Substitutions in a minibinder against ribosomal RNA large subunit methyltransferase H

The target is ribosomal RNA large subunit methyltransferase H from Trichlorobacter lovleyi.

Target sequence: MKLRIIWLGKTRDPWIKQGVTEYSGRIERYLPLAIDELKDEKDATLEEGRRREGERLLKQLSPNAVLVALDERGQQLDSVKFAEFIGKHRDSGTTELVFAIGGSYGFSDEVRSRAGKVLALSAMTFTHQMVRPFLLEQIYRACTILNNEPYHH

Starting binder sequence: SSLEELVEELYAAVFKFLEKNRDKMPNDEEAQELFREFFELMPKVHDGGSGSEEEIKELIKKLQQ

Folding the sequences together gives this model.
């Protein structure tokens, strides 16, 4: 199974970039990972920005990809349940598991309808920039749980 | 283990802190700094476990203030 993360807009803050690099490198020891940074919309109405970003995101998906949309109104999972979710897809022959982080406009209805699951990482009230390293940290923790890797002593 | 319990307590403190500061996070540099401290701590926790317990406890205290 390949992991893919898609988000809208450039990563700007150095500590966010560092967190992305740190955890993406750790995840790649367990599963192939790709990160796609799509162009965000500027100077659009809320509805138009959401629609255009949604179309751009959906165009990136293969028909067989399982899309997980991250939204504060989604299902909340603890670390064990999140690991079980990832492990279920890994073991059931899912080719690509895609996590999408919306931009400032949020997700279109078309993106939500395409999503096989809508998750809230607890406290998804971050800026969309801060969600990036947090999602990667949570995916890494899920990988360690699935491989029974306790903290070093 | 006691480290696993501390790590779970830290995640709970982080999630509670972010919920409390939900509407302020984009513009609150102090809140963002505490969240950044979490990201700087966690690689050490994942790699060096038992040596991180005091740092975990200190961060929990900051998040609960």
């Amino acid at each position: 199974m390949k992991l893919r993360i898609i988000w809208l807009g450039k990563t700007r803050d150095p500590w966010i970039k560092q967190g992305v690099t740190e955890y993406s490198g750790r995840i790649e020891r367990y599963l192939p990972l790709a990160i796609d940074e799509l162009k965000d919309e500027k100077d659009a109405t809320l509805e138009e920005g959401r629609r255009r970003e949604g179309e751009r995101l959906l165009k990136q998906l293969s028909p067989n990809a399982v899309l997980v949309a991250l939204d504060e109104r989604g299902q909340q999972l603890d670390s064990v349940k999140f690991a079980e979710f990832i492990g279920k897809h890994r073991d059931s022959g899912t080719t690509e598991l895609v996590f999408a982080i919306g931009g400032s406009y949020g997700f279109s209805d078309e993106v939500r309808s395409r999503a096989g699951k809508v998750l809230a990482l607890s406290a998804m009230t971050f800026t969309h920039q801060m969600v990036r390293p947090f999602l990667l940290e949570q995916i890494y923790r899920a990988c360690t749980i699935l491989n029974n890797e306790p903290y070093h002593h | 283990s006691s480290l696993e319990e501390l790590v779970e307590e830290l995640y709970a403190a982080v999630f509670k802190f972010l919920e409390k500061n939900r509407d302020k996070m984009p513009n609150d540099e102090e809140a963002q700094e505490l969240f950044r401290e979490f990201f700087e701590l966690m690689p050490k926790v994942h790699d060096g476990g038992s040596g991180s317990e005091e740092e975990i406890k200190e961060l929990i205290k900051k998040l609960q203030q």

All structures and changes in binding described here are computed predictions, not measurements.

1. Changing the starting binder's arginine 22 to leucine and phenylalanine 38 to aspartate makes predicted affinity fall sharply. Arg22 originally rests against target Thr125, and Phe38 against target Phe134 and Glu137. The variant cannot be placed reliably, so its contacts are unknown. Trading a ring for a negative charge beside the target's glutamate is a plausible cost, though the substitutions are not separated. The starting design remains the current lead.

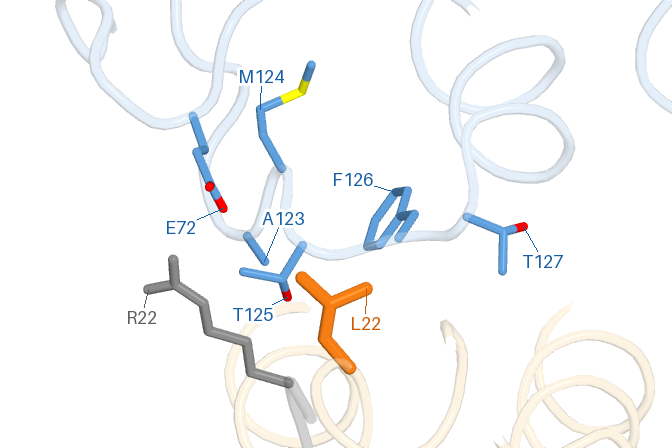
Arginine 22 to leucine, overlaid on the earlier pose, with the old side chain gray, the new one orange, and target residues including Thr125, Phe126 and Thr127 blue. Each close-up shows one of several predicted models, with close polar atoms joined by dashes; the text counts only contacts that most of the models share.

2. A variant with glutamate 8 to leucine, glutamate 19 to leucine and proline 26 to threonine is predicted to bind far worse. In the current lead, Glu8 forms a salt bridge with target Arg141, Glu19 grazes target Ala123, and Pro26, in a loop, leans on target Thr127. No dependable pose emerges. Leucine cannot keep the salt bridge and threonine may loosen the loop, so either could contribute.

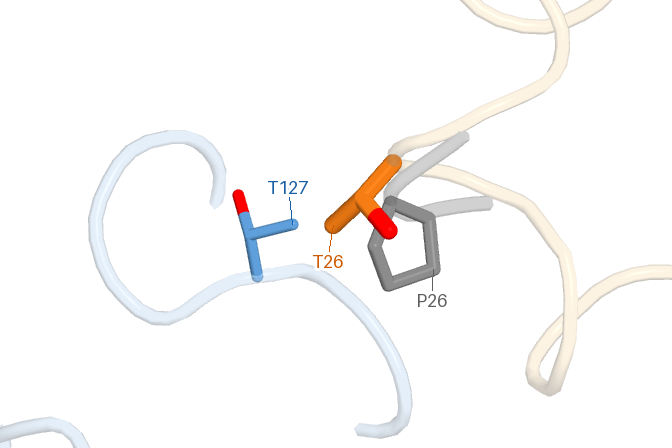
Proline 26 to threonine, overlaid on the earlier pose beside target Thr127.

3. On its own, aspartate 47 to asparagine is predicted to be strongly deleterious. Asp47, on the binder's second helix, makes a salt bridge with target Arg26. The variant's placement is uncertain, but asparagine is nearly the same size and uncharged, which suggests that the negative charge matters here.

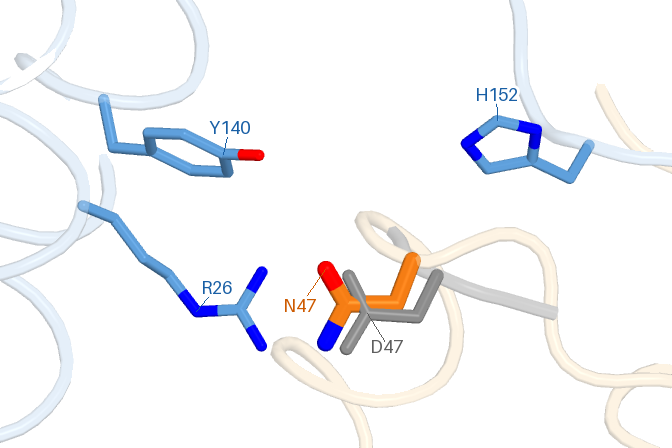
Aspartate 47 to asparagine, overlaid on the earlier pose near target Arg26, Tyr140 and His152.

4. With proline 26 to serine and aspartate 47 to glycine, predicted affinity decreases. The binder gives up the ring that meets target Thr127 and the charge that pairs with target Arg26, and its new contacts cannot be assigned. Why this costs less than asparagine alone is unexplained.

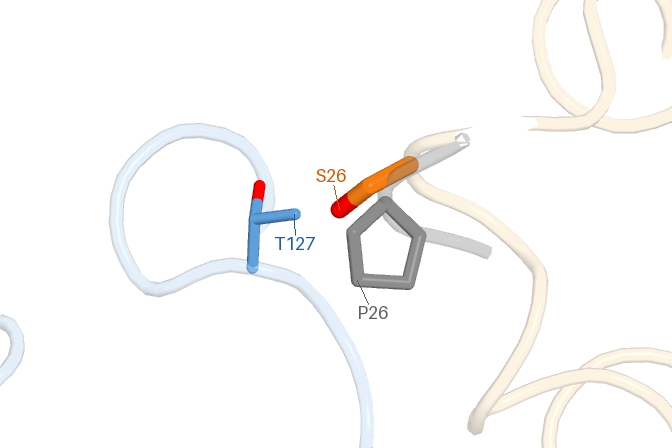
Proline 26 to serine, overlaid on the earlier pose beside target Thr127.

5. Substituting phenylalanine 39 to valine and histidine 46 to valine brings a large fall in predicted affinity. On the second helix, Phe39 contacts target Trp15, Pro133, Phe134 and Glu137, while His46 lies against target Tyr23, Tyr140 and Tyr151 and hydrogen bonds to Glu137. The variant has no trustworthy pose. Valine probably lacks the reach of either ring, and its side chain cannot hydrogen bond.

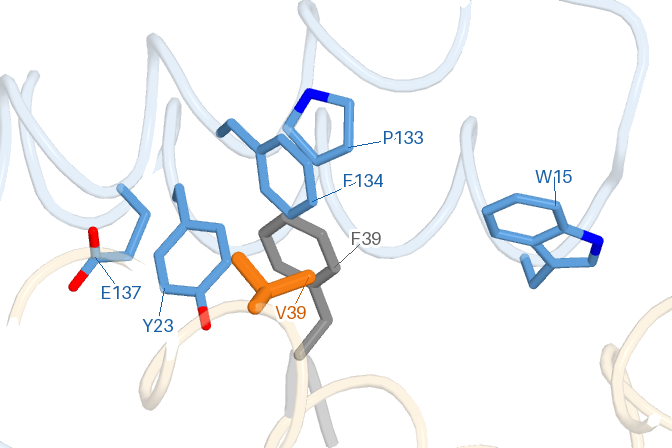
Phenylalanine 39 to valine, with target Trp15, Tyr23, Pro133, Phe134 and Glu137.

6. Combining proline 26 to asparagine, phenylalanine 38 to lysine and serine 50 to asparagine is predicted to be highly deleterious. Binder Ser50 only brushes target His152 and His153, whereas Pro26 sits against target Thr127 and Phe38 against target Phe134 and Glu137. Losing that packing seems the likelier cause, but there is no reliable model of the new complex to check.

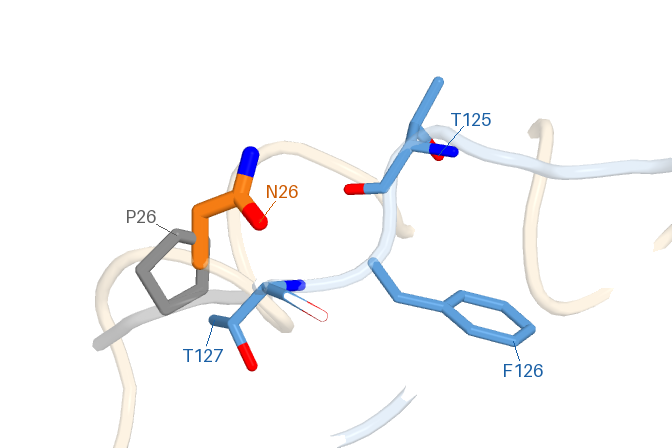
Proline 26 to asparagine, overlaid on the earlier pose near target Thr125, Phe126 and Thr127.

7. The variant carrying lysine 16 to glutamate and arginine 36 to valine is predicted to bind better and becomes the current lead. Lys16 has no steady contact, and Glu16 just reaches target Met124. Val36 keeps the arginine's contact with target Trp15 and adds Gln18, so a compact nonpolar group may suit this spot. The whole binder also shifts: its Tyr11 hydrogen bonds to target Gln138, its Phe15 reaches target Phe126, and its Arg22 trades packing against target Thr125 for a hydrogen bond to that backbone. Binder Pro26 and Gln32 leave target Thr127 and Met130, respectively. Neither substitution can be credited alone.

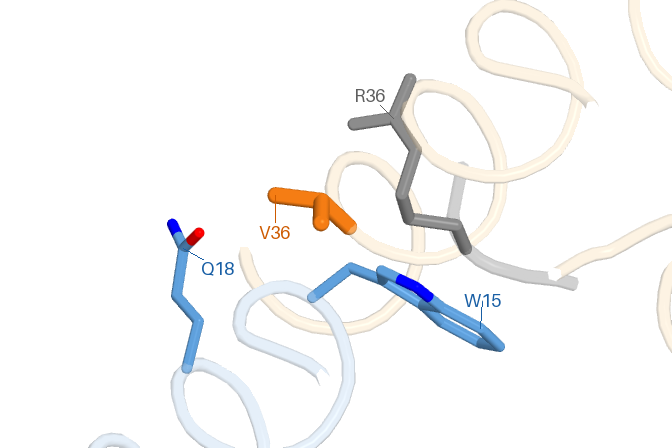
Arginine 36 to valine, with target Trp15 and Gln18.

8. After leucine 18 to isoleucine, proline 26 to aspartate, phenylalanine 39 to leucine and histidine 46 to serine, predicted affinity falls steeply. In the current lead, Leu18 touches target Phe126 and Phe134, Pro26 skims target Trp15, and Phe39 fills the space around target Tyr23, Pro133 and Phe134. The new pose is unresolved. One likely cost is that serine is too short to replace His46 against target Glu137, Tyr140 and Arg141.

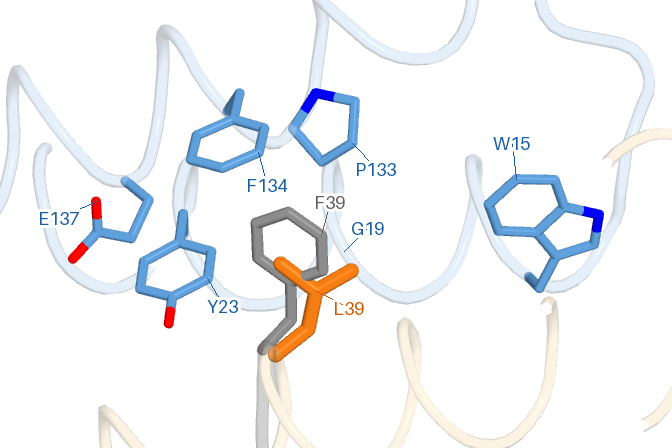
Phenylalanine 39 to leucine, with target Gly19, Tyr23, Pro133 and Phe134.

9. The single substitution phenylalanine 35 to histidine is predicted to make binding much worse. Binder Phe35 nestles among target Trp15, Ile16, Pro133 and Phe134. Although the variant cannot be positioned with confidence, a reasonable inference is that this greasy patch offers little to repay stripping water from a polar imidazole ring.

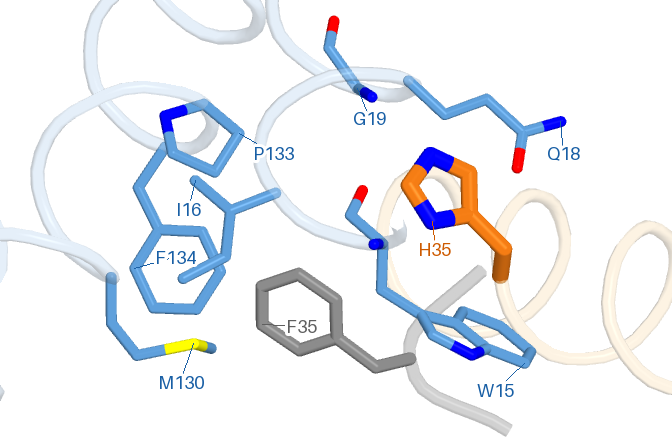
Phenylalanine 35 to histidine, with target Trp15, Ile16, Pro133 and Phe134.

10. Together, phenylalanine 15 to tyrosine, leucine 18 to lysine and aspartate 47 to methionine greatly decrease predicted affinity. Binder Phe15 and Leu18 both cover target Phe126 and Phe134, while Asp47 pairs with target Arg26 and hydrogen bonds to Tyr140. No clear binding mode results. Lysine would bring charge to an aromatic patch and methionine would remove a salt bridge, either of which could mask the tyrosine's effect.

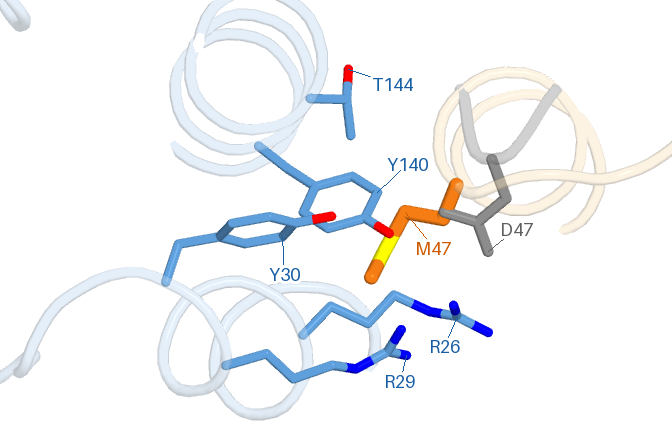
Aspartate 47 to methionine, overlaid on the earlier pose near target Arg26, Arg29 and Tyr140.

11. Changing only histidine 46 to tyrosine is predicted to be beneficial, and this variant becomes the current lead. Tyr46 retains the hydrogen bond to target Glu137 and the contacts with Tyr140 and Arg141. It adds a hydrogen bond to target Arg141 and reaches Thr144, Tyr151 and His152. The longer, hydroxyl-tipped ring appears to fill this site more fully while satisfying its polar groups. The gain comes even though binder Pro43 leaves target Glu22 and binder Glu40 moves near that like charge.

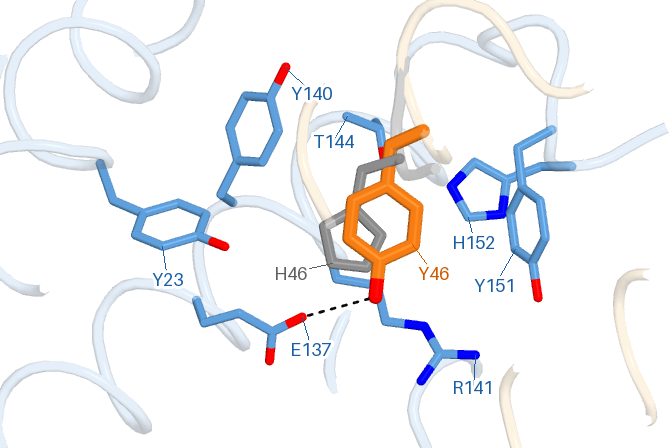
Histidine 46 to tyrosine, with target Glu137, Tyr140, Arg141, Thr144, Tyr151 and His152.

12. A variant with glutamate 16 to lysine, phenylalanine 39 to leucine, proline 43 to valine and tyrosine 46 to glutamine is predicted to bind far worse. Binder Glu16 hardly meets the target, but Phe39 and Pro43 both lie against target Tyr23, and Tyr46 spans the site around target Tyr140 and Arg141. The new contacts are uncertain. Given the previous result, losing the ring at binder position 46 probably contributes.

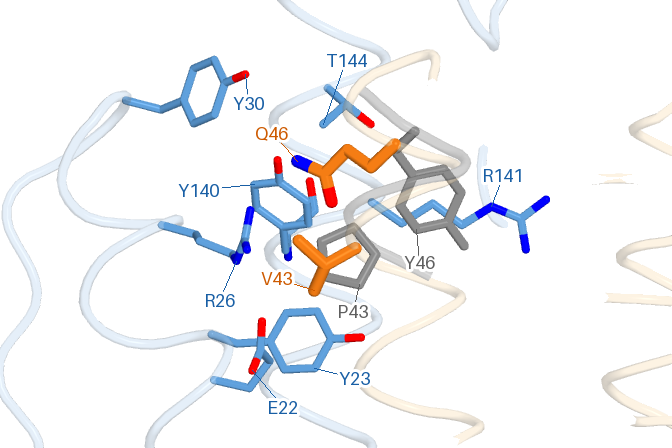
Tyrosine 46 to glutamine and proline 43 to valine, overlaid on the earlier pose near target Tyr23, Arg26, Tyr140 and Arg141.

13. With leucine 18 to valine, arginine 22 to glutamine and phenylalanine 38 to tyrosine, predicted affinity rises, and all three pass into the current lead. Val18 keeps target Phe126 and Phe134 and adds Met130. Gln22 hydrogen bonds to the target backbone at Thr125 and Thr127, where arginine bonds only to Thr125. Tyr38 exchanges contact with target Phe134 for packing and a hydrogen bond with Glu137, which loses its bond to binder Tyr11. Elsewhere, binder Pro26 settles against target Trp15. Better matched polar groups may explain the gain, but the individual shares are unknown.

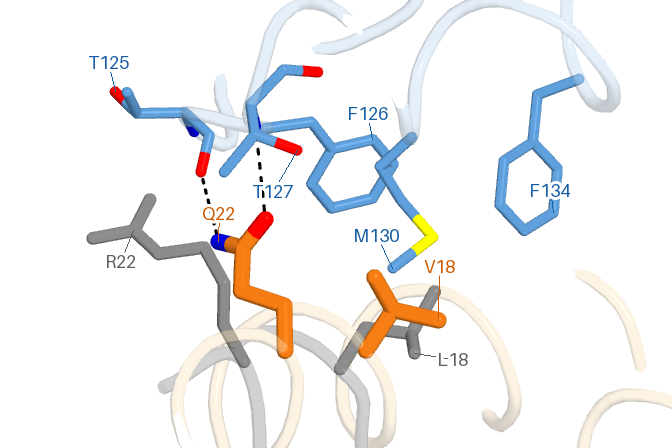
Arginine 22 to glutamine and leucine 18 to valine, with target Thr125, Phe126, Thr127, Met130 and Phe134.

14. Substituting tyrosine 11 to isoleucine, phenylalanine 15 to tyrosine, phenylalanine 35 to leucine and glutamate 40 to lysine increases predicted affinity, making this the current lead. Lys40 lies against target Gln18 and Glu22, giving up the glutamate's hydrogen bond to the former but plausibly relieving repulsion from the latter. Binder Glu19 gains a hydrogen bond to the backbone of target Thr125. The other substituted positions lose contacts: Ile11 lacks the hydrogen bond to target Gln138, Tyr15 keeps target Ser122, Phe126 and Phe134 but not Met124, and Leu35 retains only target Met130. These three may help or merely be tolerated.

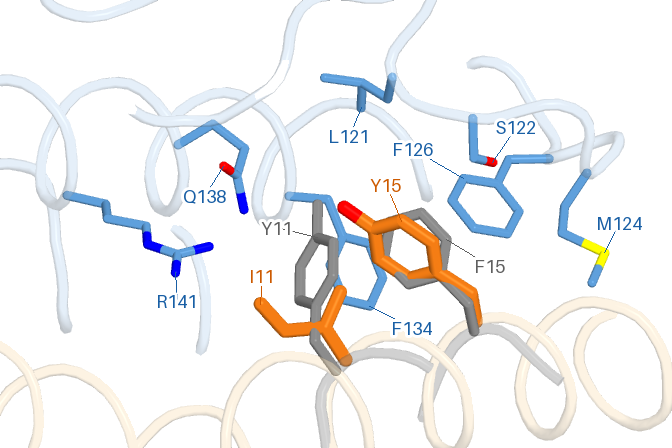
Phenylalanine 15 to tyrosine and tyrosine 11 to isoleucine, with target Ser122, Phe126, Phe134, Gln138 and Arg141.

15. The combination of glutamate 4 to histidine, glutamate 19 to tyrosine, alanine 31 to glycine and phenylalanine 39 to leucine is predicted to be deleterious. His4 keeps contact with target Tyr151 and adds a hydrogen bond to its backbone, but Tyr19 loses the bond to target Thr125. Leu39 holds target Pro133 and Phe134 while exchanging Gly19 for Tyr23. Binder position 31 has no steady contact either way, though glycine may weaken its helix. That, the lost bond or the lost ring could outweigh the additions.

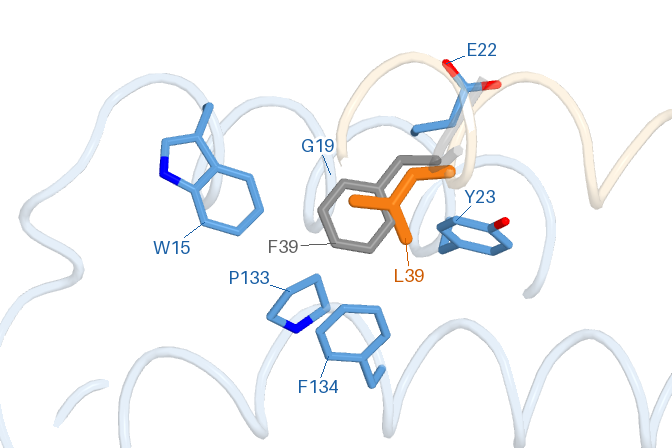
Phenylalanine 39 to leucine, with target Gly19, Tyr23, Pro133 and Phe134.

16. After glutamate 8 to tyrosine, tyrosine 15 to phenylalanine, glutamate 19 to leucine and methionine 42 to lysine, predicted affinity decreases sharply. The variant cannot be placed dependably. It removes the binder side chains that form the salt bridge to target Arg141 and a hydrogen bond to target Thr125, and adds charge where Met42 grazes target Tyr23 and Glu137. These seem likelier causes than binder Phe15, which covers target Phe126 and Phe134 in earlier leads just as Tyr15 does.

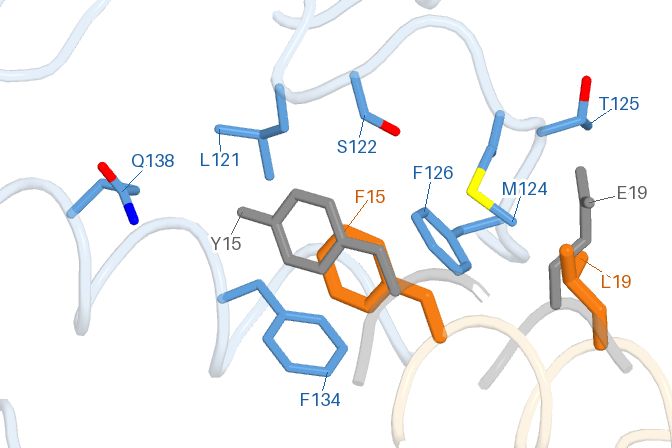
Tyrosine 15 to phenylalanine and glutamate 19 to leucine, overlaid on the earlier pose near target Met124, Thr125, Phe126 and Phe134.

17. The variant with phenylalanine 39 to leucine and aspartate 47 to serine is predicted to bind worse. Asp47 forms salt bridges with target Arg26 and Arg29 and a hydrogen bond with Tyr140, whereas Ser47 only skims target Tyr140, Glu149 and Pro150. Leu39 gains target Tyr23 but loses Gly19 and Phe134. Lost charge pairing fits the earlier results at binder position 47, although the leucine may share the blame.

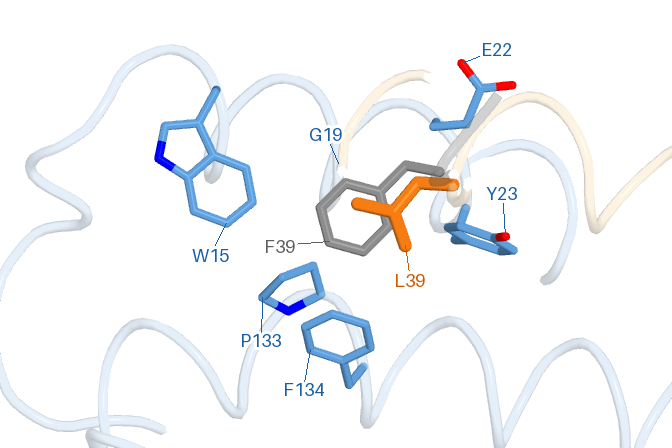
Phenylalanine 39 to leucine, with target Trp15, Gly19, Tyr23, Pro133 and Phe134.

18. By itself, proline 43 to alanine is predicted to be neutral, so the current lead stays. Ala43 keeps the contacts with target Tyr23 and Arg26, adds Glu22, and makes a backbone hydrogen bond to Tyr23. Binder Phe39 also engages target Tyr23, while binder Lys40 leaves target Gln18. Either small side chain seems to fit, and the added contacts bring no clear predicted benefit.

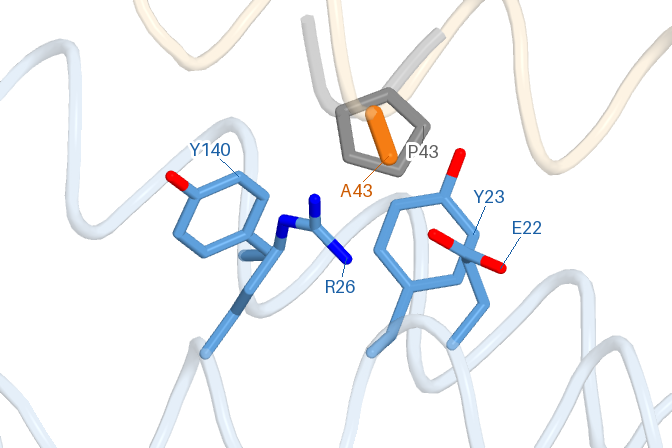
Proline 43 to alanine, with target Glu22, Tyr23, Arg26 and Tyr140.

19. Pairing glutamate 19 to histidine with proline 43 to alanine leaves predicted affinity about the same, and neither is kept. His19 preserves the contact with target Met124 and the hydrogen bond to the Thr125 backbone, suggesting that this bond matters more than the negative charge. Ala43 behaves as before, and binder Lys40 loses target Gln18 and Glu22.

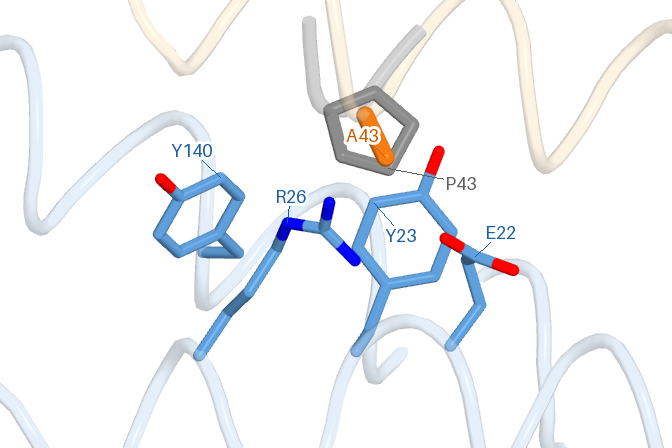
Proline 43 to alanine, beside target Glu22, Tyr23, Arg26 and Tyr140.

The best design overall is variant 14, which accumulates the substitutions of variants 7, 11, 13 and 14. It has a confidently modelled interface and is predicted to bind far better than the start.

Final binder sequence: SSLEELVEELIAAVYEFVEKNQDKMPNDEEAQELLVEYFKLMPKVYDGGSGSEEEIKELIKKLQQ

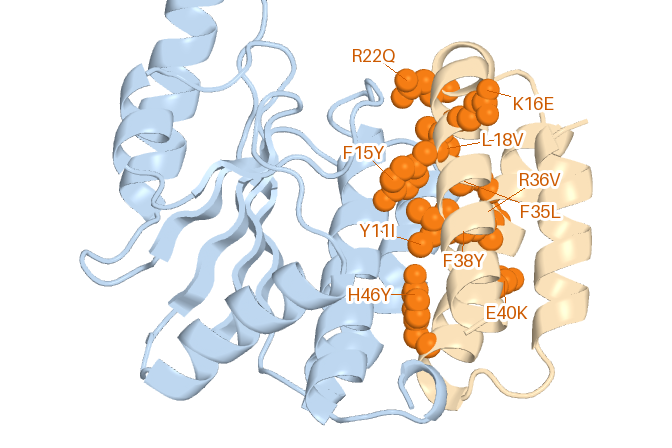
The final complex, with the target pale blue, the binder pale orange, and side chains that differ from the start as orange spheres.

On the binder's second helix, the predictions most clearly favor tyrosine at 46, against target Glu137, Tyr140, Arg141 and Tyr151, and aspartate at 47, facing target Arg26 and Arg29. They also favor a nonpolar side chain at binder position 35, where phenylalanine and leucine both appear in leads. Phenylalanine seems preferred at 39, over target Pro133 and Phe134, though it is never changed alone. Proline and alanine serve equally at 43.

The remaining preferences rest on combined substitutions. On the binder's first helix, they point to an aromatic ring at 15 and an aliphatic group at 18 over target Phe126 and Phe134, hydrogen bonding side chains at 19 and 22 for the target backbone around Thr125, and glutamate at 8 for target Arg141. Binder Val36, Tyr38 and Lys40 each accompany predicted gains.

The predictions argue against removing the charge at binder position 47, shrinking the ring at 46 or putting histidine at 35. More tentatively, they disfavor charged side chains at 18 or 38, smaller ones at 39, and replacing the loop proline at 26.